Client: My target is a nuclear transport factor 2 family protein from Paludibacterium sp.: MARQINGAVKVARAYFEAMANKDVAGVLALAAEQVTCDSPAGSLSGVQAYRGFHEGFARMLEKLTLQALFGDEERAVIVYRADTLPVKGGYVTEHLTVRAGKIVADQFIYDAAPYAAYLAALPQR
The starting nanobody, numbered sequentially along its chain, is: QVQLVESGGGLVQAGGSLRLSCAASGFYPYWSQVAWYRQAPGKEREWVAAIIYFNGNTKYADSVKGRFTISRDNAKNTVYLQMNSLKPEDTAVYYCYVRLADEYWGQGTQVTVSA

Modelled complex:
Amino acid sequence: MARQINGAVKVARAYFEAMANKDVAGVLALAAEQVTCDSPAGSLSGVQAYRGFHEGFARMLEKLTLQALFGDEERAVIVYRADTLPVKGGYVTEHLTVRAGKIVADQFIYDAAPYAAYLAALPQR
Amino acid sequence: QVQLVESGGGLVQAGGSLRLSCAASGFYPYWSQVAWYRQAPGKEREWVAAIIYFNGNTKYADSVKGRFTISRDNAKNTVYLQMNSLKPEDTAVYYCYVRLADEYWGQGTQVTVSA
């Protein structure tokens, strides 16, 4: 497919808007079947695992606030703050790699400790 | 939408082993705490084991520690309970439980341990 100037930036903007609106189907439409996702908590592979990641995030999400978006035709970096059930105003950075208009790799950079602490503190029933 | 399906229960002699599975559909449990509970006839439901799905951290009830192991398979959206050295007092219906913002319970799978 033909390259576009700042093509990954266009994909990243659509991705962020979908994620901010809890539109998981819209996120997945921008992802390749074999998308990889790396994060402080580990790695995921494939669009089904990526869907689950975003479904869980959407359930916890209250608001996203975009801070910065940079990139070129193949890569984009999004910096934003996330208000979620466990963490208010946490910084998140995503480094996206885009091929043929689809996200093939998504590297999350965020502090996972408060999410793990929240889940560990849930009452036993 | 969200469904939890337990499997792997059955009848086993004391000292035997079983592996229970909890398969999630309708979402991938990455952001979840997943747990097993059990309930014997006439008794209160009791917690057995838990795992924080994304980092694999585990916790066990004292009564099963050293005999049971909870684990996950990210590729299959599945959590397992490996039950070794089974005792008649482990006889119960075992339930999968998933917690994120909401709670979800499976329908349960019967484990019967004969003397």
């Amino acid at each position: 497919m033909a390259r576009q100037i700042n093509g990954a930036v266009k994909v990243a903007r659509a991705y962020f808007e979908a994620m901010a609106n809890k539109d998981v189907a819209g996120v997945l439409a921008l992802a390749a079947e074999q998308v990889t996702c790396d994060s402080p908590a580990g790695s995921l592979s494939g669009v089904q695992a990526y869907r689950g990641f975003h479904e869980g995030f959407a359930r916890m999400l209250e608001k996203l606030t975009l801070q910065a978006l940079f990139g070129d035709e193949e890569r984009a970096v999004i910096v934003y703050r996330a208000d979620t059930l466990p963490v208010k105003g946490g910084y998140v950075t995503e480094h996206l790699t885009v091929r043929a208009g689809k996200i093939v790799a998504d590297q999350f950079i965020y502090d996972a400790a408060p999410y793990a602490a929240y889940l560990a503190a849930l009452p036993q029933r | 939408q969200v469904q939890l399906v337990e499997s792997g229960g059955g009848l086993v002699q004391a000292g035997g082993s079983l592996r229970l599975s909890c398969a999630a559909s309708g979402f991938y449990p990455y952001w979840s705490q997943v747990a097993w509970y059990r309930q014997a006839p006439g008794k209160e439901r009791e917690w057995v084991a838990a795992i924080i799905y994304f980092n694999g951290n585990t916790k066990y009830a004292d009564s099963v520690k050293g005999r049971f192991t909870i684990s996950r398979d990210n590729a299959k959206n599945t959590v397992y309970l490996q039950m070794n050295s089974l005792k008649p007092e482990d006889t119960a219906v075992y339930y999968c439980y998933v917690r994120l913002a909401d709670e979800y319970w499976g329908q349960g799978t019967q484990v019967t341990v004969s003397a």
How does it sit?

Consultant: All structures and outcomes here are computed rather than measured, so real binding may differ. In CDR1, Y28, Y30 and W31 cover a largely nonpolar target patch including A41, L44 and F53. In CDR2, I52 and F54 lean on the target helix around L119. CDR3 reaches target M60, L122 and R125, while framework Y37 and W47 hydrogen-bond to target Q124.

Client: What happens with I52Y and R99L? Binder I52 touches target L119 and A120, and R99 lies against target L122, near the like-charged R125.

Consultant: Predicted binding is greatly reduced, and the mutant has no reliable placement. Tyrosine may crowd the helix, or arginine may contribute more than its charge repulsion costs.

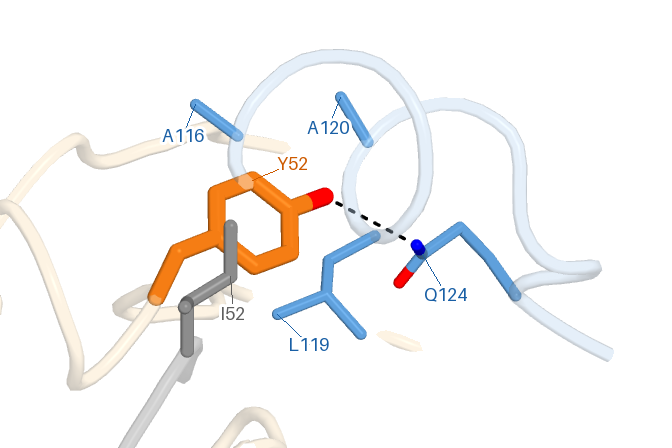
I52Y near target L119 and A120, with the old side chain gray, the new one orange and target residues blue. These views use one predicted model apiece and draw its polar contacts as dashes; a bond that most other predictions lack is treated as absent in the text.

Client: And G26Y with R99P? G26, in CDR1, has no consistent contact, while R99 meets target L122.

Consultant: The pair is predicted to be harmful. Its position on the target is uncertain; losing a flexible glycine or adding a rigid proline could distort the loops.

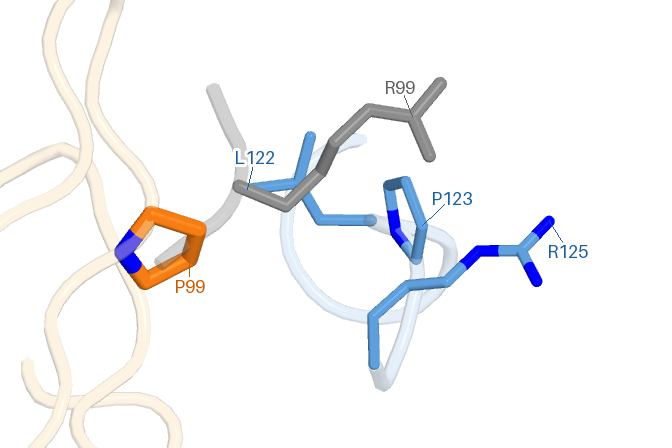
R99P beside target L122, P123 and R125.

Client: What about R99Y with E103Y? This changes CDR3's contact with target L122 and its salt bridge from E103 to target R125.

Consultant: That mutant is less likely to bind, by the model. No dependable pose emerges, but tyrosine cannot form the salt bridge, a plausible cost. The starting design remains the parent.

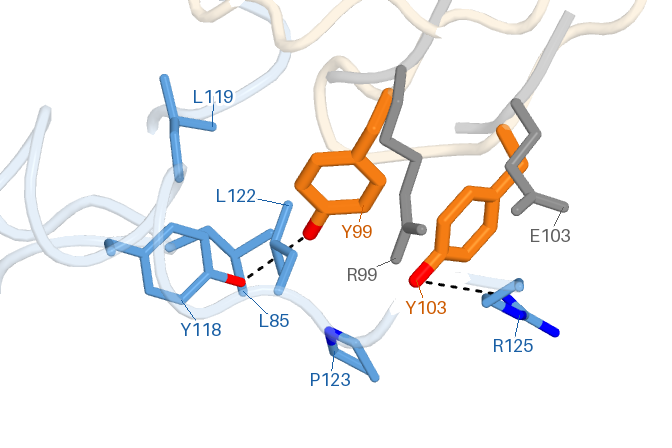
R99Y and E103Y near target L122 and R125.

Client: How about Y28F and Y30G? Y28 rests on target L44 and G52, and Y30 on target A41, L44 and F53.

Consultant: The modelled interaction gets much stronger, and this becomes the parent. F28 covers target A41, G42, L44 and F53, while G30 just grazes A41. Binder D102 gains a salt bridge to target R59, although both framework hydrogen bonds to target Q124 disappear. Removing one ring may let its more hydrophobic neighbor settle onto the patch, but neither swap is tested alone.

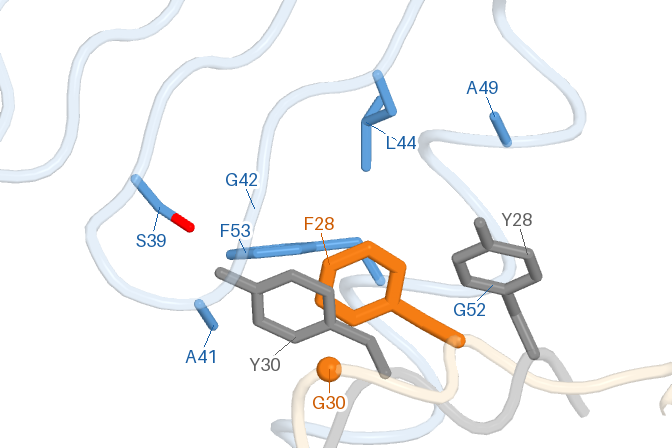
Y28F and Y30G among target A41, G42, L44 and F53.

Client: What of Y97M and R99L in CDR3? The old residues touch target R125 and L122, respectively.

Consultant: They are strongly disfavored by the calculation. L99 still meets target L122, but M97 and binder Y37 both lose target R125. An aromatic ring at 97 may help hold the target's tail against the framework.

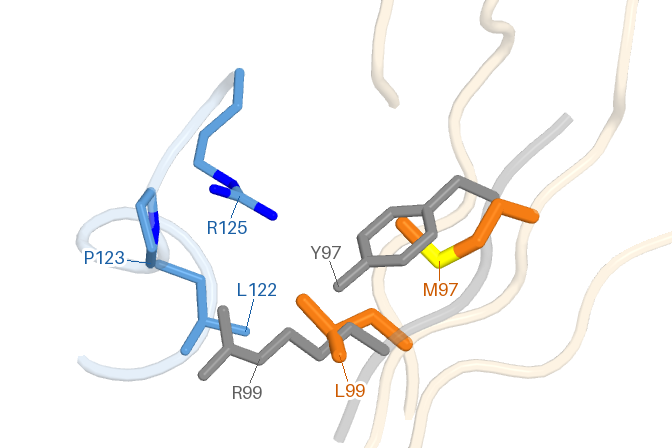
R99L and Y97M near target L122, P123 and R125.

Client: Take F28Q and L100Y. F28 covers the patch around target L44, and L100, in CDR3, touches target M60.

Consultant: Predicted binding drops sharply. There is no trustworthy pose to inspect, though polar glutamine seems a poor match for that greasy patch.

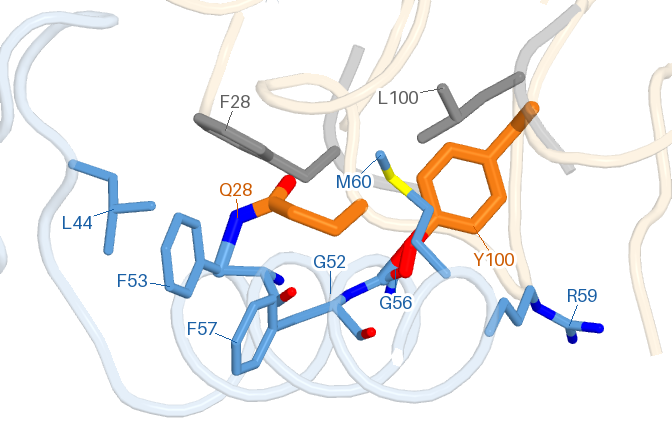
F28Q and L100Y with target L44, F53 and M60.

Client: Suppose F28Q comes with W31V instead? W31 touches target A41, F53, G56, F57 and M60, and hydrogen-bonds to F53's backbone.

Consultant: This is predicted to be very harmful, and the model cannot place the mutant with confidence. Losing both rings probably strips away much of CDR1's packing surface.

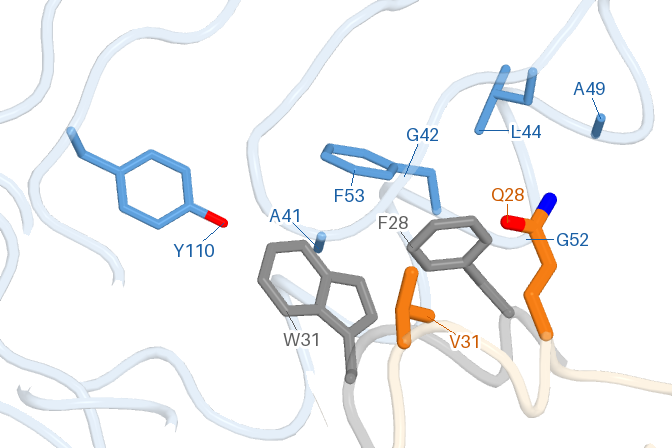
W31V and F28Q laid onto the parent's pose, near target A41, L44 and F53.

Client: What do L100F and A101V do? In CDR3, L100 contacts target M60 and A101 contacts target R59.

Consultant: Predicted binding is improved, and both swaps carry forward. F100 stays on target M60, and V101 reaches M60 and L85. Binder W31 switches its hydrogen bond from target F53 to Y110. The larger nonpolar pair may fill the space around the methionine better.

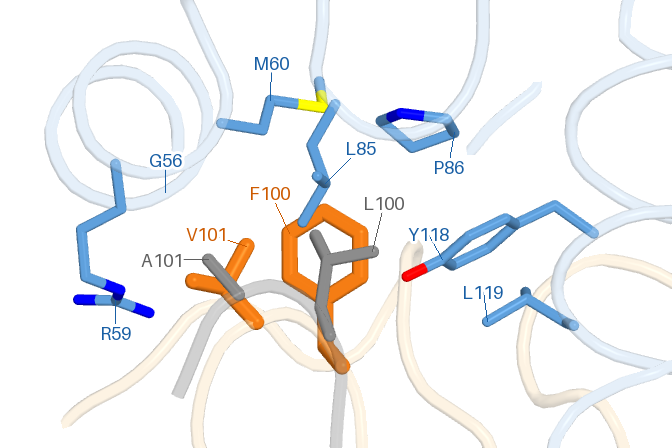
L100F and A101V beside target R59, M60 and L85.

Client: And I52Q with F100L? I52 sits on target L119 and A120, and F100 on target M60.

Consultant: By the model, this mutant is far less likely to bind, and its contacts are unresolved. Earlier parents accommodate leucine at 100, so I suspect polar glutamine against the nonpolar helix face, without proof.

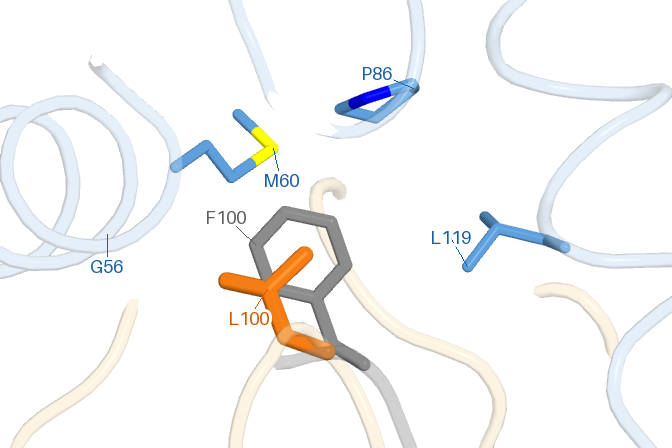
F100L near target G56 and M60.

Client: Consider S32I and F54V. S32, in CDR1, brushes target L119, while F54 spans target A41, A112, Y115, A116 and L119.

Consultant: The modelled interaction gets much weaker. I32 still only skims target L119, and V54 keeps just target A41 and A116. Valine seems too small to cover the surface that the ring spans.

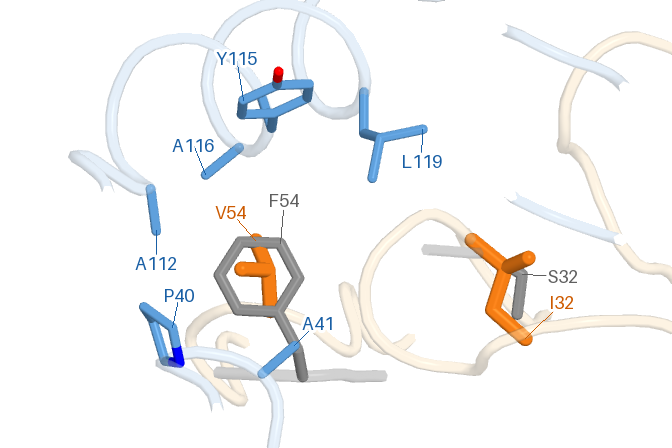
F54V and S32I against target A41, Y115, A116 and L119.

Client: How do F28D and I52F fare? F28 contacts target A41, L44 and F53, and I52 contacts target L119 and A120.

Consultant: The calculation heavily disfavors them and settles on no clear pose. Burying aspartate's charge on a nonpolar patch is probably costly, and a ring may be too bulky at 52.

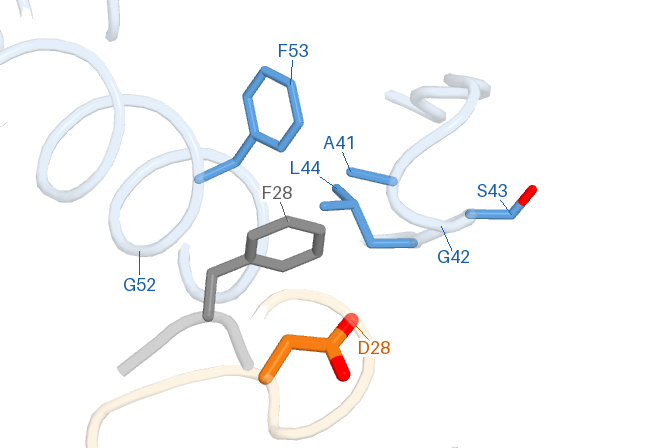
F28D laid onto the parent's pose, by target A41, L44 and F53.

Client: What about F54P and V101T? F54 bridges target A41 and the helix around Y115, and V101 touches target M60 and L85.

Consultant: Predicted binding is greatly reduced. T101 keeps its partners, but P54 reaches only target A112 and A116. The nanobody shifts, and its Q33 and I52 lose their hold on target L119. Proline may both remove packing and reshape CDR2.

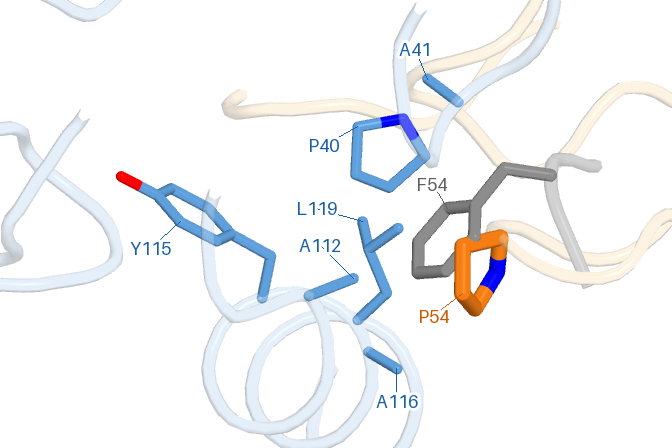
F54P near target A112, Y115 and A116.

Client: And P29L with Y97F? P29, in CDR1, makes no lasting contact, and Y97 lies against target R125.

Consultant: The pair is predicted to be helpful and gives the new parent. L29 stays off the target, and F97 keeps target R125. Binder R99 gains a hydrogen bond to target P123's backbone, Q33 nestles against target L119, and W31's hydrogen bond returns to target F53. The swapped residues' own contacts don't explain the gain; the loops may settle differently.

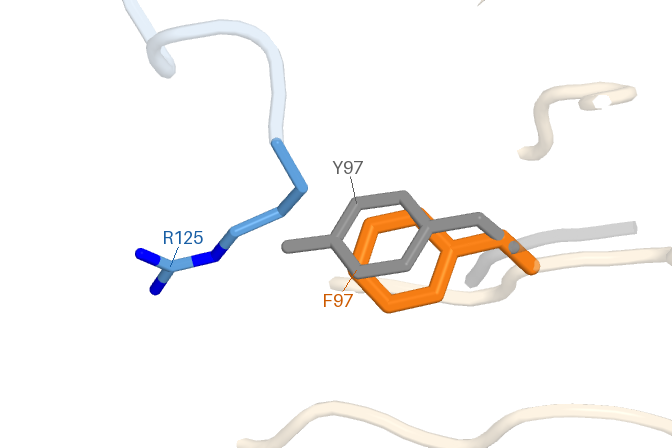
Y97F beside target R125.

Client: What comes of G30F and F100L? G30 grazes target A41, while F100 touches target G56 and M60 and hydrogen-bonds through its backbone to target Y118.

Consultant: The modelled interaction weakens. F30 takes up target A41, L44 and F53, while binder F28 loses target A41 and G42, suggesting that the rings compete. L100 keeps the packing but lacks the hydrogen bond, so either swap could contribute.

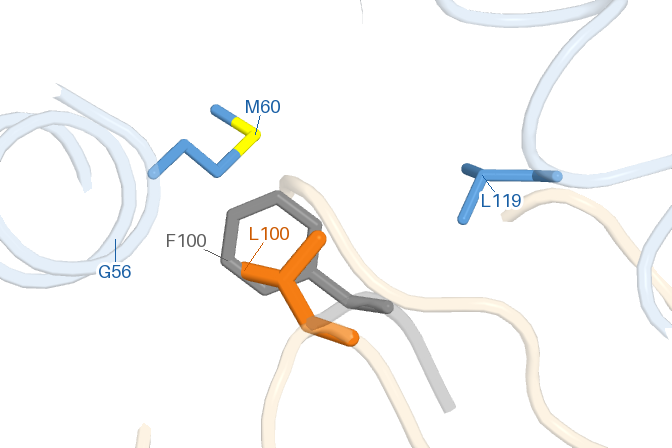
F100L with target G56, M60 and L119.

Client: How about W31M and R99V? W31 lies against target F53 and its neighbors, and R99 against target L122 and P123. Each hydrogen-bonds to the target's backbone.

Consultant: This mutant is disfavored by the calculation. M31 touches target A41, Y110 and Y115, V99 keeps only target L122, and binder D102 loses its salt bridge. Neither new side chain can donate a hydrogen bond, which may contribute.

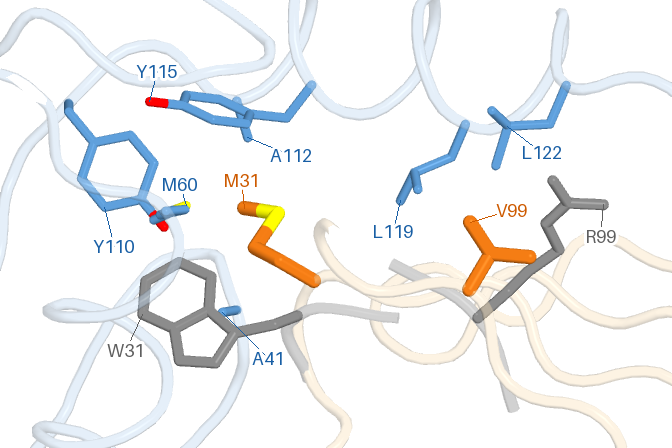
W31M and R99V near target A41, Y110, Y115 and L122.

Client: And R99K with F100R? R99 engages target L122 and P123, and F100 target G56, M60 and Y118.

Consultant: Together they are predicted to be very harmful. K99 retains only target L122, and R100 trades nonpolar packing for a position near target R59. Charge repulsion and lysine's shorter reach are plausible causes.

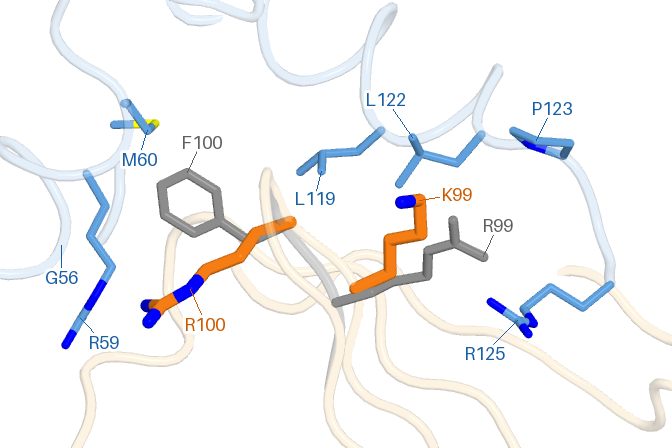
F100R and R99K near target R59, M60, L122 and P123.

Client: Which design is best overall?

Consultant: The parent carrying Y28F, P29L, Y30G, Y97F, L100F and A101V: QVQLVESGGGLVQAGGSLRLSCAASGFFLGWSQVAWYRQAPGKEREWVAAIIYFNGNTKYADSVKGRFTISRDNAKNTVYLQMNSLKPEDTAVYYCFVRFVDEYWGQGTQVTVSA
Its predicted binding is much improved over the start, and its interface is confidently modelled.

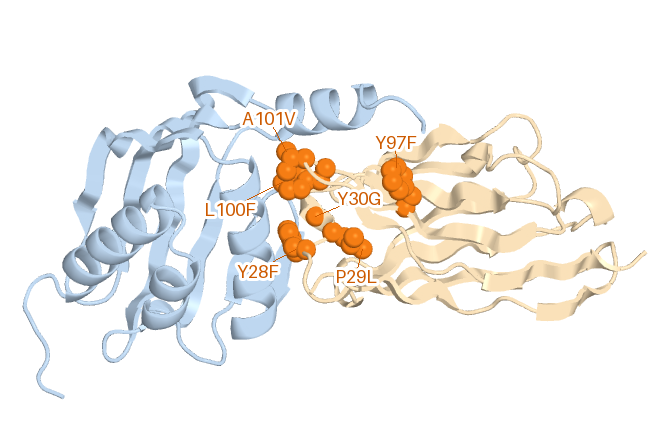
The whole final complex, with the target pale blue, the binder pale orange and side chains that differ from the start as orange spheres.

Client: So what does this target want from a binder?

Consultant: The predictions favor fitted nonpolar packing with polar contacts around it, though paired swaps leave individual roles inferred. On the patch around target F53, they favor binder F28 and W31, with a small G30 leaving room. Along the helix around target L119, they favor aliphatic I52 and aromatic F54, and around target M60, hydrophobic F100 and V101.

At the target's tail, the favored design sets binder Y37 and F97 against target R125, with binder R99 donating a hydrogen bond to the backbone. Acidic binder D102 and E103 pair with target R59 and R125, respectively.

The predictions argue against polar or charged residues at binder 28, a competing ring at 30, smaller residues at 31 or 54, rings or glutamine at 52, and positive charge at 100. Every mutant replacing binder R99 is also disfavored, so a nearby like charge is not reason enough to remove it.